# Nanobody variants against a DUF6915 domain-containing protein

The target is a DUF6915 domain-containing protein from Herpetosiphon, and the sequence used may represent a single domain.

Target sequence: MSHPYYHARSAAQRWGGVWQDYWPIEHWFDSSKSYCIDPRHRMLLHQPYGIELCLEIFGELWQRPSDHQTVPTELIAIQHIQEDFAGTVPSLEQWFDHTTTPAWLRPSTAIAAMCVERFVGNQADYHSFETWFNRPQRYGDDPRYKLLVLNTFAAFLCEQTLGIVWQRPSDAKQIPTRIIAEAIINRMCGGYIPAPLEILKFTPVKPWMSQGAKALSRQFAEALG

Its site combines helices bearing aromatic and aliphatic side chains with a strand and loops whose backbone is available for hydrogen bonding. The binder is a nanobody of 122 residues.

Starting sequence: EVQLVESGGGLVQPGGSLTLSCAASGFTSSNPYDAWYRQAPGKKRELVAGIFIGIPPYYMDSVKGRFTISRDNAKNSVYLQMNSLRAEDTAVYYCARRDLGGRRSGSGVSSWGQGTLVTVSS

Modelled complex:
Amino acid sequence: MSHPYYHARSAAQRWGGVWQDYWPIEHWFDSSKSYCIDPRHRMLLHQPYGIELCLEIFGELWQRPSDHQTVPTELIAIQHIQEDFAGTVPSLEQWFDHTTTPAWLRPSTAIAAMCVERFVGNQADYHSFETWFNRPQRYGDDPRYKLLVLNTFAAFLCEQTLGIVWQRPSDAKQIPTRIIAEAIINRMCGGYIPAPLEILKFTPVKPWMSQGAKALSRQFAEALG
Amino acid sequence: EVQLVESGGGLVQPGGSLTLSCAASGFTSSNPYDAWYRQAPGKKRELVAGIFIGIPPYYMDSVKGRFTISRDNAKNSVYLQMNSLRAEDTAVYYCARRDLGGRRSGSGVSSWGQGTLVTVSS
Repeated sequence: MSHPYYHARSAAQRWGGVWQDYWPIEHWFDSSKSYCIDPRHRMLLHQPYGIELCLEIFGELWQRPSDHQTVPTELIAIQHIQEDFAGTVPSLEQWFDHTTTPAWLRPSTAIAAMCVERFVGNQADYHSFETWFNRPQRYGDDPRYKLLVLNTFAAFLCEQTLGIVWQRPSDAKQIPTRIIAEAIINRMCGGYIPAPLEILKFTPVKPWMSQGAKALSRQFAEALG
Repeated sequence: EVQLVESGGGLVQPGGSLTLSCAASGFTSSNPYDAWYRQAPGKKRELVAGIFIGIPPYYMDSVKGRFTISRDNAKNSVYLQMNSLRAEDTAVYYCARRDLGGRRSGSGVSSWGQGTLVTVSS
């Protein structure tokens, strides 16, 4: 079992500081576990798209709270995933192998147009949402990659990225980010907002999804610490 | 830029309780990491607790179980509930905010408060 504490201790051992310095990032990677307890929860963040989100949320350089020294955020993120997957970072292609396409999925890249239709303003206002909801497509043409942004955990990640309240550029109006994110998800999911398990069930559980996490826990137990 | 104002410090007996408040002003489109630090006379400033939306708060080991950090997003405020206070908790307490989300550079502290003194003495 990969508990964020073991990842945080490993990071402190490698780059210095105390394990608590790494807790925000390490726990964040495993926050999807509260939505699905089997290894598939890692599909949501343990891949290149999740690393990109990590850098956007936590910045490119992570300043340790305890001593203000910096560590490149990408290194922390990559090590977390490598510790869970025997030294590899699984690709989106690898995660989505044998994933079936839900019948309700209505993928689109015209995010800003959806927003203008529903919330008024101009398309330039919604560029940040368009970038956010189209981000998985930077990693390939597979329309199933949209499942990473079409669920309730993704709505929460959108809040972590764009803020709980978003300010519309054209008129400075403050709008709850969740309202816009959920409207986009609703439109592409046939009228509802799936829980993460509703999208993860389309991917079979595979042995490689959990092998490395056990080894990390054993490593720290053997080192007495 | 976000401005932070702490309040709630004072003199308290060992075993007592205090609630520190940190009122933030200014808008940000990102979600902040907020933290409380403290600095005792002659010592380095140390992290006490930190909070970010959707992640369990973290605490330094010596305050775990006694202190609770919380945030009220509607009031743009952060709190530190301090229970079972000890003489070793005597320090100036600082609220700190990190502006996260959309940043391309480091996530260091963006704003510090002026500090509020907590004295635990019989």

Every verdict on binding comes from a prediction of the interface, so structures and outcomes alike are computed, not measured. Numbering runs sequentially along each chain and follows no antibody scheme.

At the start, binder CDR1 lies near target G163 and I164, CDR2 meets the helix carrying target W23, P24 and H27, and CDR3 follows the target from E56 to P65. Each round applies mutations chosen by a script to the incumbent, the best design so far.

## Round 1: Y33N/R98F/R104S

Binder Y33, in CDR1, rests on target P24. In CDR3, R98 hydrogen-bonds to the backbone of target Q63 and leans on P65, while binder R104 grazes target E60. Changing them to asparagine, phenylalanine and serine brings a large predicted loss. The variant cannot be placed reliably on the target. Phenylalanine cannot supply arginine's side-chain hydrogen bond, but any of the three mutations could be responsible.

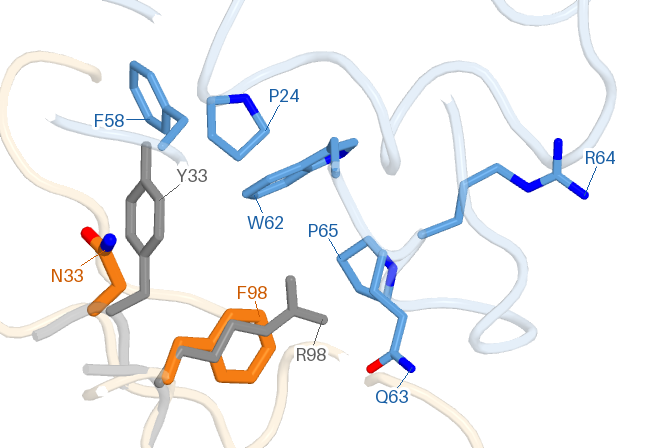
R98F and Y33N overlaid on the incumbent's pose near target P24, Q63 and P65, with old side chains gray, new ones orange and target residues blue. Dashes in these pictures mark polar contacts in a single prediction; the text goes by what most predictions agree on, which may be fewer bonds.

## Round 2: G101V

Valine replaces G101 in CDR3, whose backbone hydrogen-bonds to that of target I57. The variant underperforms badly in silico, and its binding geometry is uncertain. Glycine takes little room and adopts backbone angles unfavorable to a beta-branched residue, so the loop probably needs its smallness or its flexibility here.

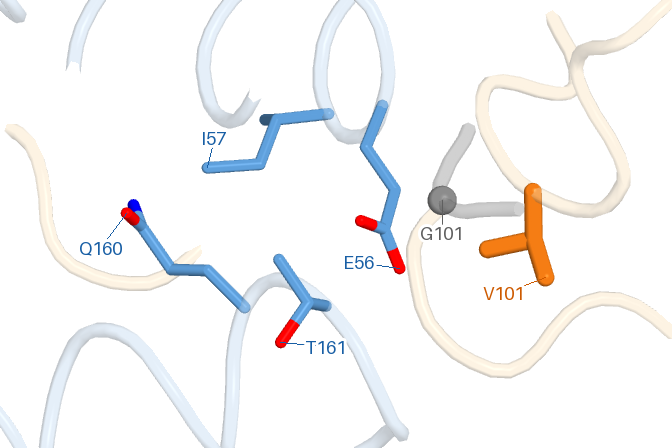
G101V beside target E56, I57, Q160 and T161.

## Round 3: Y33E/I55P/R98I

Glutamate replaces binder Y33 at target P24, and isoleucine replaces binder R98 at target Q63 and P65. In CDR2, proline replaces I55, which lies against target H27 and W28. The combination is expected to reduce affinity sharply. No dependable pose emerges. A charge on a nonpolar patch, a constrained CDR2 and a missing hydrogen-bond donor are all plausible causes.

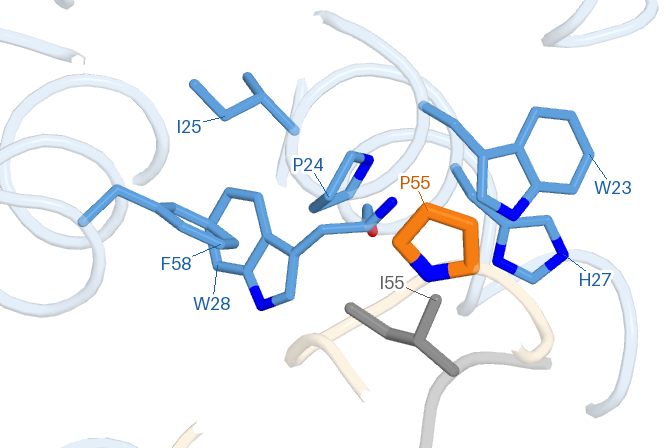
I55P overlaid on the incumbent's pose near target W23, H27 and W28.

## Round 4: L100Y

L100, in CDR3, sits against target F58 and here becomes tyrosine. A large predicted loss follows, with no well-defined complex to inspect. Leucine offers a compact nonpolar surface to the phenyl ring, and the longer, more rigid tyrosine may fit that space poorly.

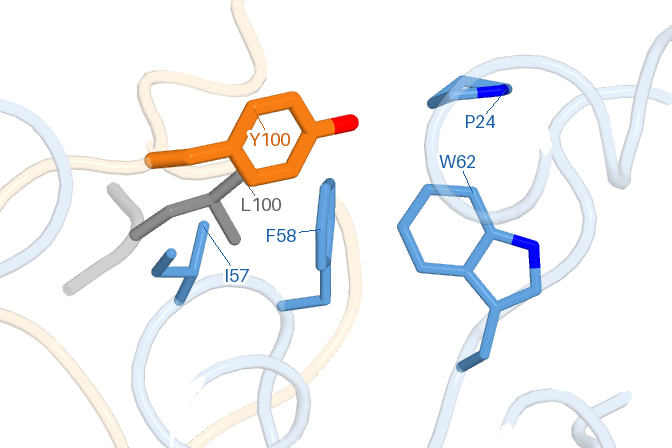
L100Y among target P24, I57, F58 and W62.

## Round 5: I53N/L100Y/G102N

Two asparagines now accompany L100Y. One replaces I53 in CDR2, which contacts target I164 and bonds through its backbone to target Q160. The other replaces G102 in CDR3, a backbone partner of target E56. In silico, this variant falls far below the incumbent and has no reliable placement. L100Y alone has a similar effect, so the asparagines cannot be judged.

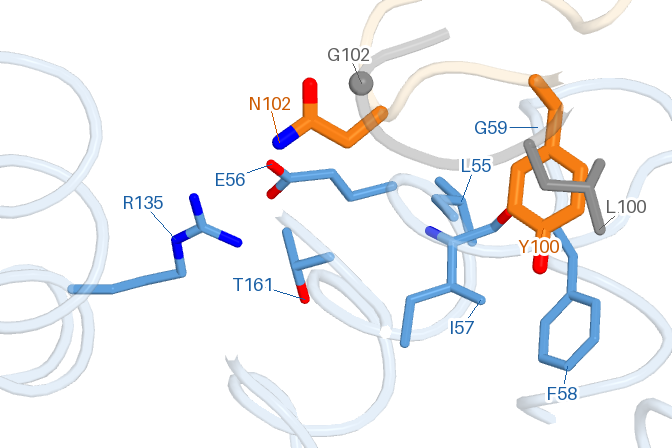
L100Y and G102N overlaid on the incumbent's pose near target E56, I57 and F58.

## Round 6: Y33V/G54F/L100T

Valine and threonine shorten binder Y33 and L100, the partners of target P24 and F58. Phenylalanine replaces G54 in CDR2, which only brushes target F156. The result is a predicted loss.

The modelled nanobody binds in a different pose. Its F54 nestles among target P48, I51, I78 and V89, with a backbone hydrogen bond to E74. Binder V33 just reaches target E74 and L75, and binder T100 has no consistent partner. The new hydrophobic contacts apparently do not make up for the original arrangement.

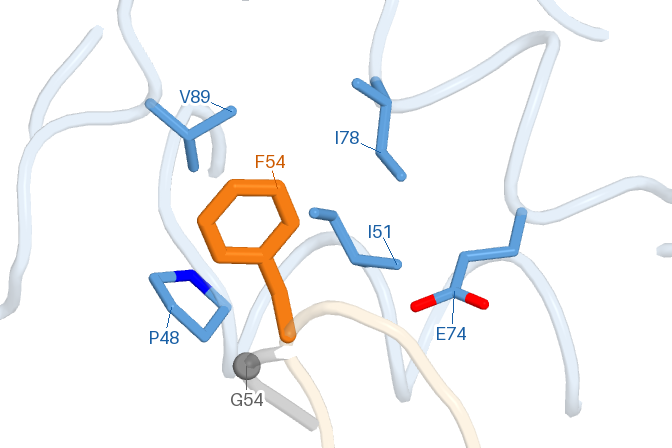
G54F near target P48, I51, E74, I78 and V89, with the incumbent overlaid on the variant's pose.

## Round 7: Y58K

Lysine replaces Y58, a CDR2 residue whose ring covers target W23 and P24. Predicted affinity drops steeply, and the pose is unresolved. Tryptophan and proline both pair well with aromatic faces, and a flexible, charged chain is probably a poor substitute. The starting design is still the incumbent.

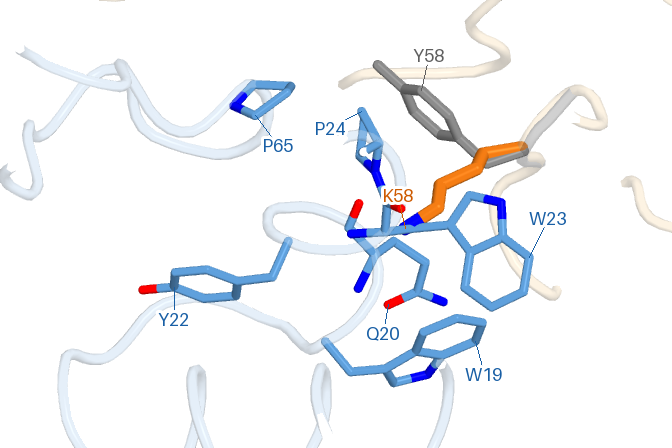
Y58K overlaid on the incumbent's pose near target Q20, W23 and P24.

## Round 8: I53V

This mutation trims one carbon from binder I53, which touches target I164 and makes a backbone hydrogen bond to Q160. The variant outperforms the start in silico and becomes the incumbent.

V53 keeps the hydrogen bond but gives up the contact with target I164. Elsewhere, binder Y33, L47 and Y59 gain contacts with target P65, S66 and Q20, respectively, while binder F27 leaves target Q174. The benefit may come from a small resettling of the whole interface.

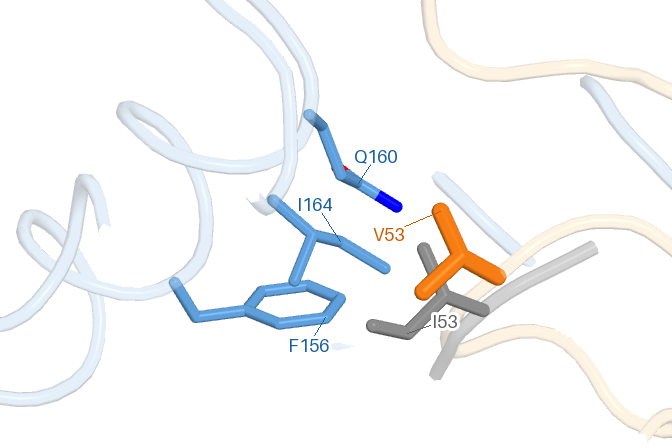
I53V beside target F156, Q160 and I164.

## Round 9: S30Y

S30, in CDR1, has no regular target partner and is changed to tyrosine. This is expected to reduce affinity, and the incumbent stays. The new ring only skims target T161. Binder G101 and S105 gain backbone hydrogen bonds, but binder Y33, L47 and Y58 lose their contacts with target P65, S66 and P24. The added bulk may shift the nanobody at the expense of that packing.

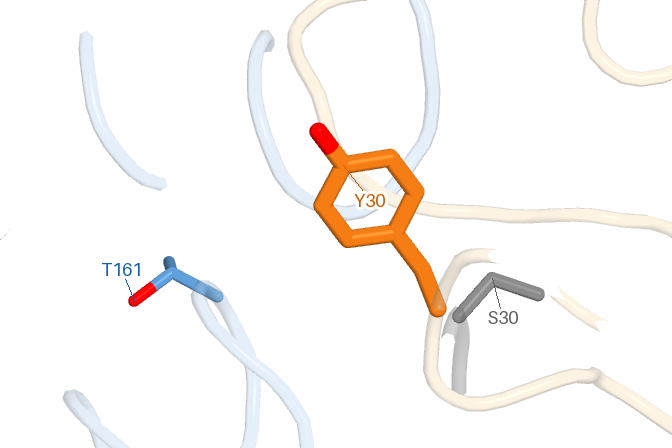
S30Y beside target T161.

## Round 10: S105H

Histidine replaces S105 in CDR3, which in the incumbent lightly touches target E60 and L61. Predicted binding is essentially unchanged, and serine is retained. H105 makes only a glancing contact with target E60, suggesting room for a ring but little for it to engage.

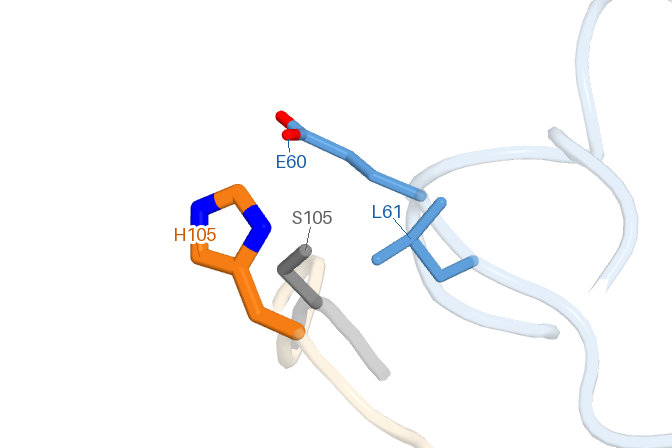
S105H beside target E60 and L61.

## Round 11: Y33V/V53R/G106P

Binder Y33, now against target P65, becomes valine. Binder V53, bonded through its backbone to target Q160, becomes arginine. In CDR3, G106 hardly reaches target L61 and becomes proline. Together they give a predicted gain, and all three pass into the new incumbent.

Binder R53 lies along target F156 and I164 and forms a salt bridge with E159, although the positive charge of target R178 is close. Binder P106 presses against target L61. Binder V33 has no stable contact, and F52 loses target I57. Arginine's aliphatic stem and charged tip seem suited to this mixed surface, and proline may both add packing and stiffen CDR3, but neither contribution is isolated.

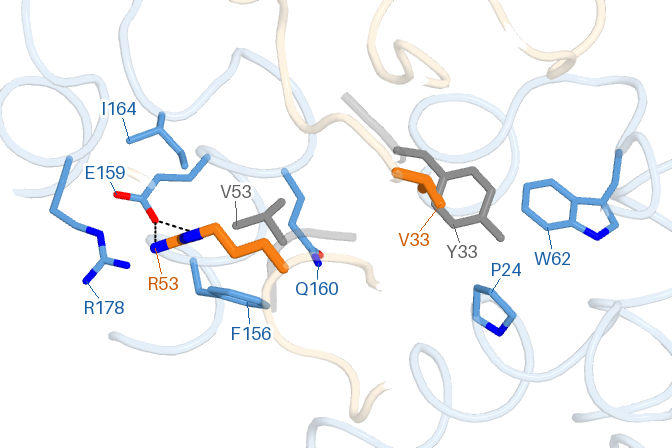
V53R and Y33V with target P24, W62, F156, E159, I164 and R178.

## Round 12: L100P

Proline replaces binder L100 against target F58. The variant underperforms the incumbent by a wide margin in silico.

P100 still touches target F58, but binder G101, G102 and S107 lose their backbone hydrogen bonds to target I57, E56 and L61. New contacts with target W62, Q63 and H68 do not compensate. Proline's restricted backbone probably bends CDR3 out of alignment, so keeping the local contact is not enough.

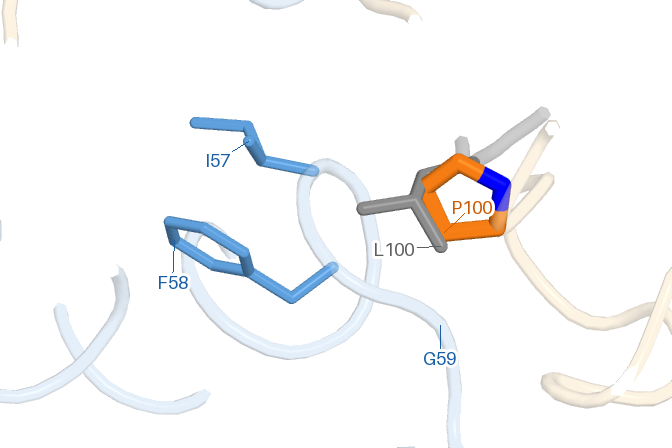
L100P near target I57, F58 and G59, with the incumbent overlaid on the variant's pose.

## Round 13: S30G/R98Y/L100Y

Glycine replaces binder S30, which now brushes target G163. Tyrosines replace binder R98, which meets target W62 and bonds to the Q63 backbone, and binder L100, beside target F58. The predicted loss is large.

Binder Y98 preserves the hydrogen bond and contacts target W62, Q63 and P65. Binder Y100 spans target I57 and F58, and binder G30 remains peripheral. However, the backbone bond from binder G101 to target I57 disappears. These contacts hardly explain so large a loss, though round 4 makes L100Y the leading suspect.

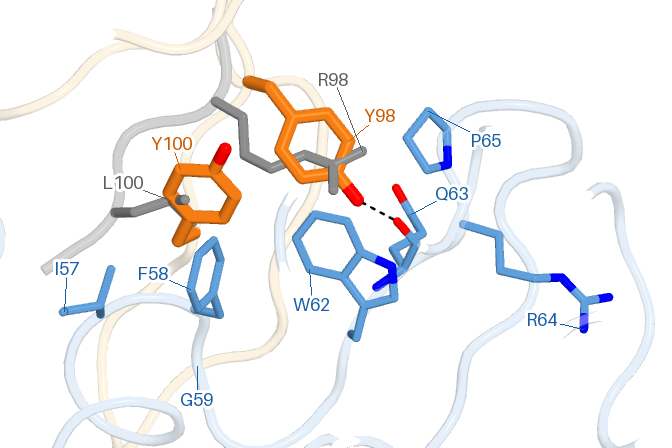
R98Y and L100Y with target I57, F58, W62, Q63 and P65.

## Round 14: V33Y

Binder V33, which lacks a consistent target contact, returns to tyrosine. The mutation is expected to enhance affinity and is kept.

Y33 rests on target P24 and W62. Binder R98 trades target W62 for P65, and binder R53 releases target I164. The ring probably fills a space that valine cannot span. This suggests that round 11 gains despite Y33V, through V53R, G106P or both.

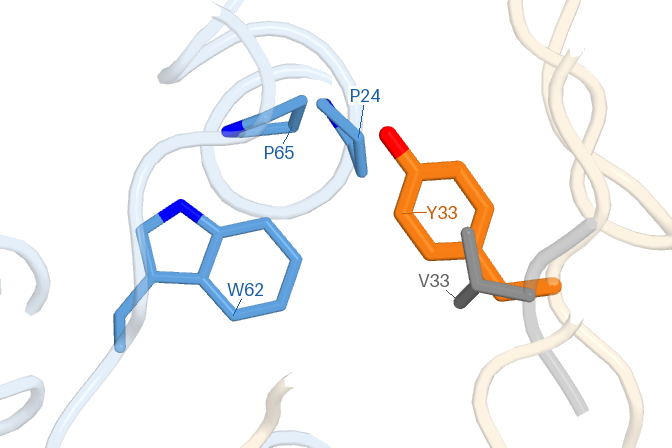
V33Y beside target P24, W62 and P65.

## The final design: I53R/G106P

The round 14 variant is the best overall. It differs from the start by I53R/G106P, far outperforms it in silico and has a confidently predicted interface.

Final sequence: EVQLVESGGGLVQPGGSLTLSCAASGFTSSNPYDAWYRQAPGKKRELVAGIFRGIPPYYMDSVKGRFTISRDNAKNSVYLQMNSLRAEDTAVYYCARRDLGGRRSPSGVSSWGQGTLVTVSS

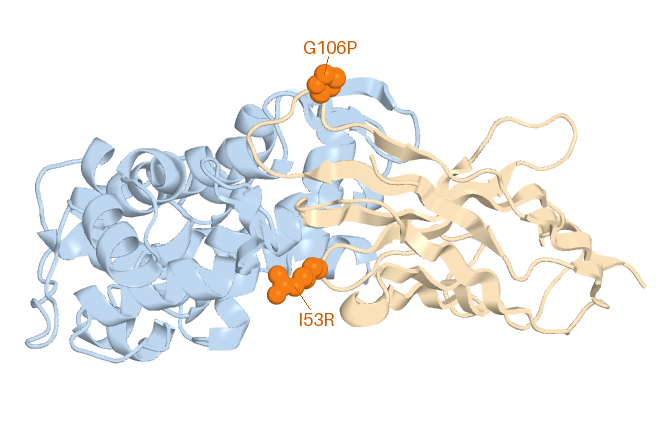
The whole final complex, with the target pale blue, the binder pale orange and side chains that differ from the start as orange spheres.

## What this target wants from a binder

The predictions favor tyrosines at binder positions 33 and 58, against the rings of target W23, P24 and W62, and leucine at binder position 100, against target F58. They favor a CDR3 that keeps its backbone hydrogen bonds to target E56, I57 and L61, with glycine at binder position 101.

At binder position 53, valine ranks above isoleucine. The best design has arginine there, reaching target F156 and E159, together with binder P106 on target L61, although these two are never tested separately. Binder I55 and the framework residues Y37, L47 and D61 also make modelled contacts, but no single mutation tests their importance. Position 105 accepts serine or histidine.

The predictions disfavor tyrosine or proline at binder position 100, valine at 101, lysine at 58, valine at 33 and tyrosine at 30. Every variant lacking binder R98 also fares poorly, though always alongside other mutations. Across the series, extra side-chain contacts bring no predicted benefit when they cost CDR3 its backbone pairing with the target.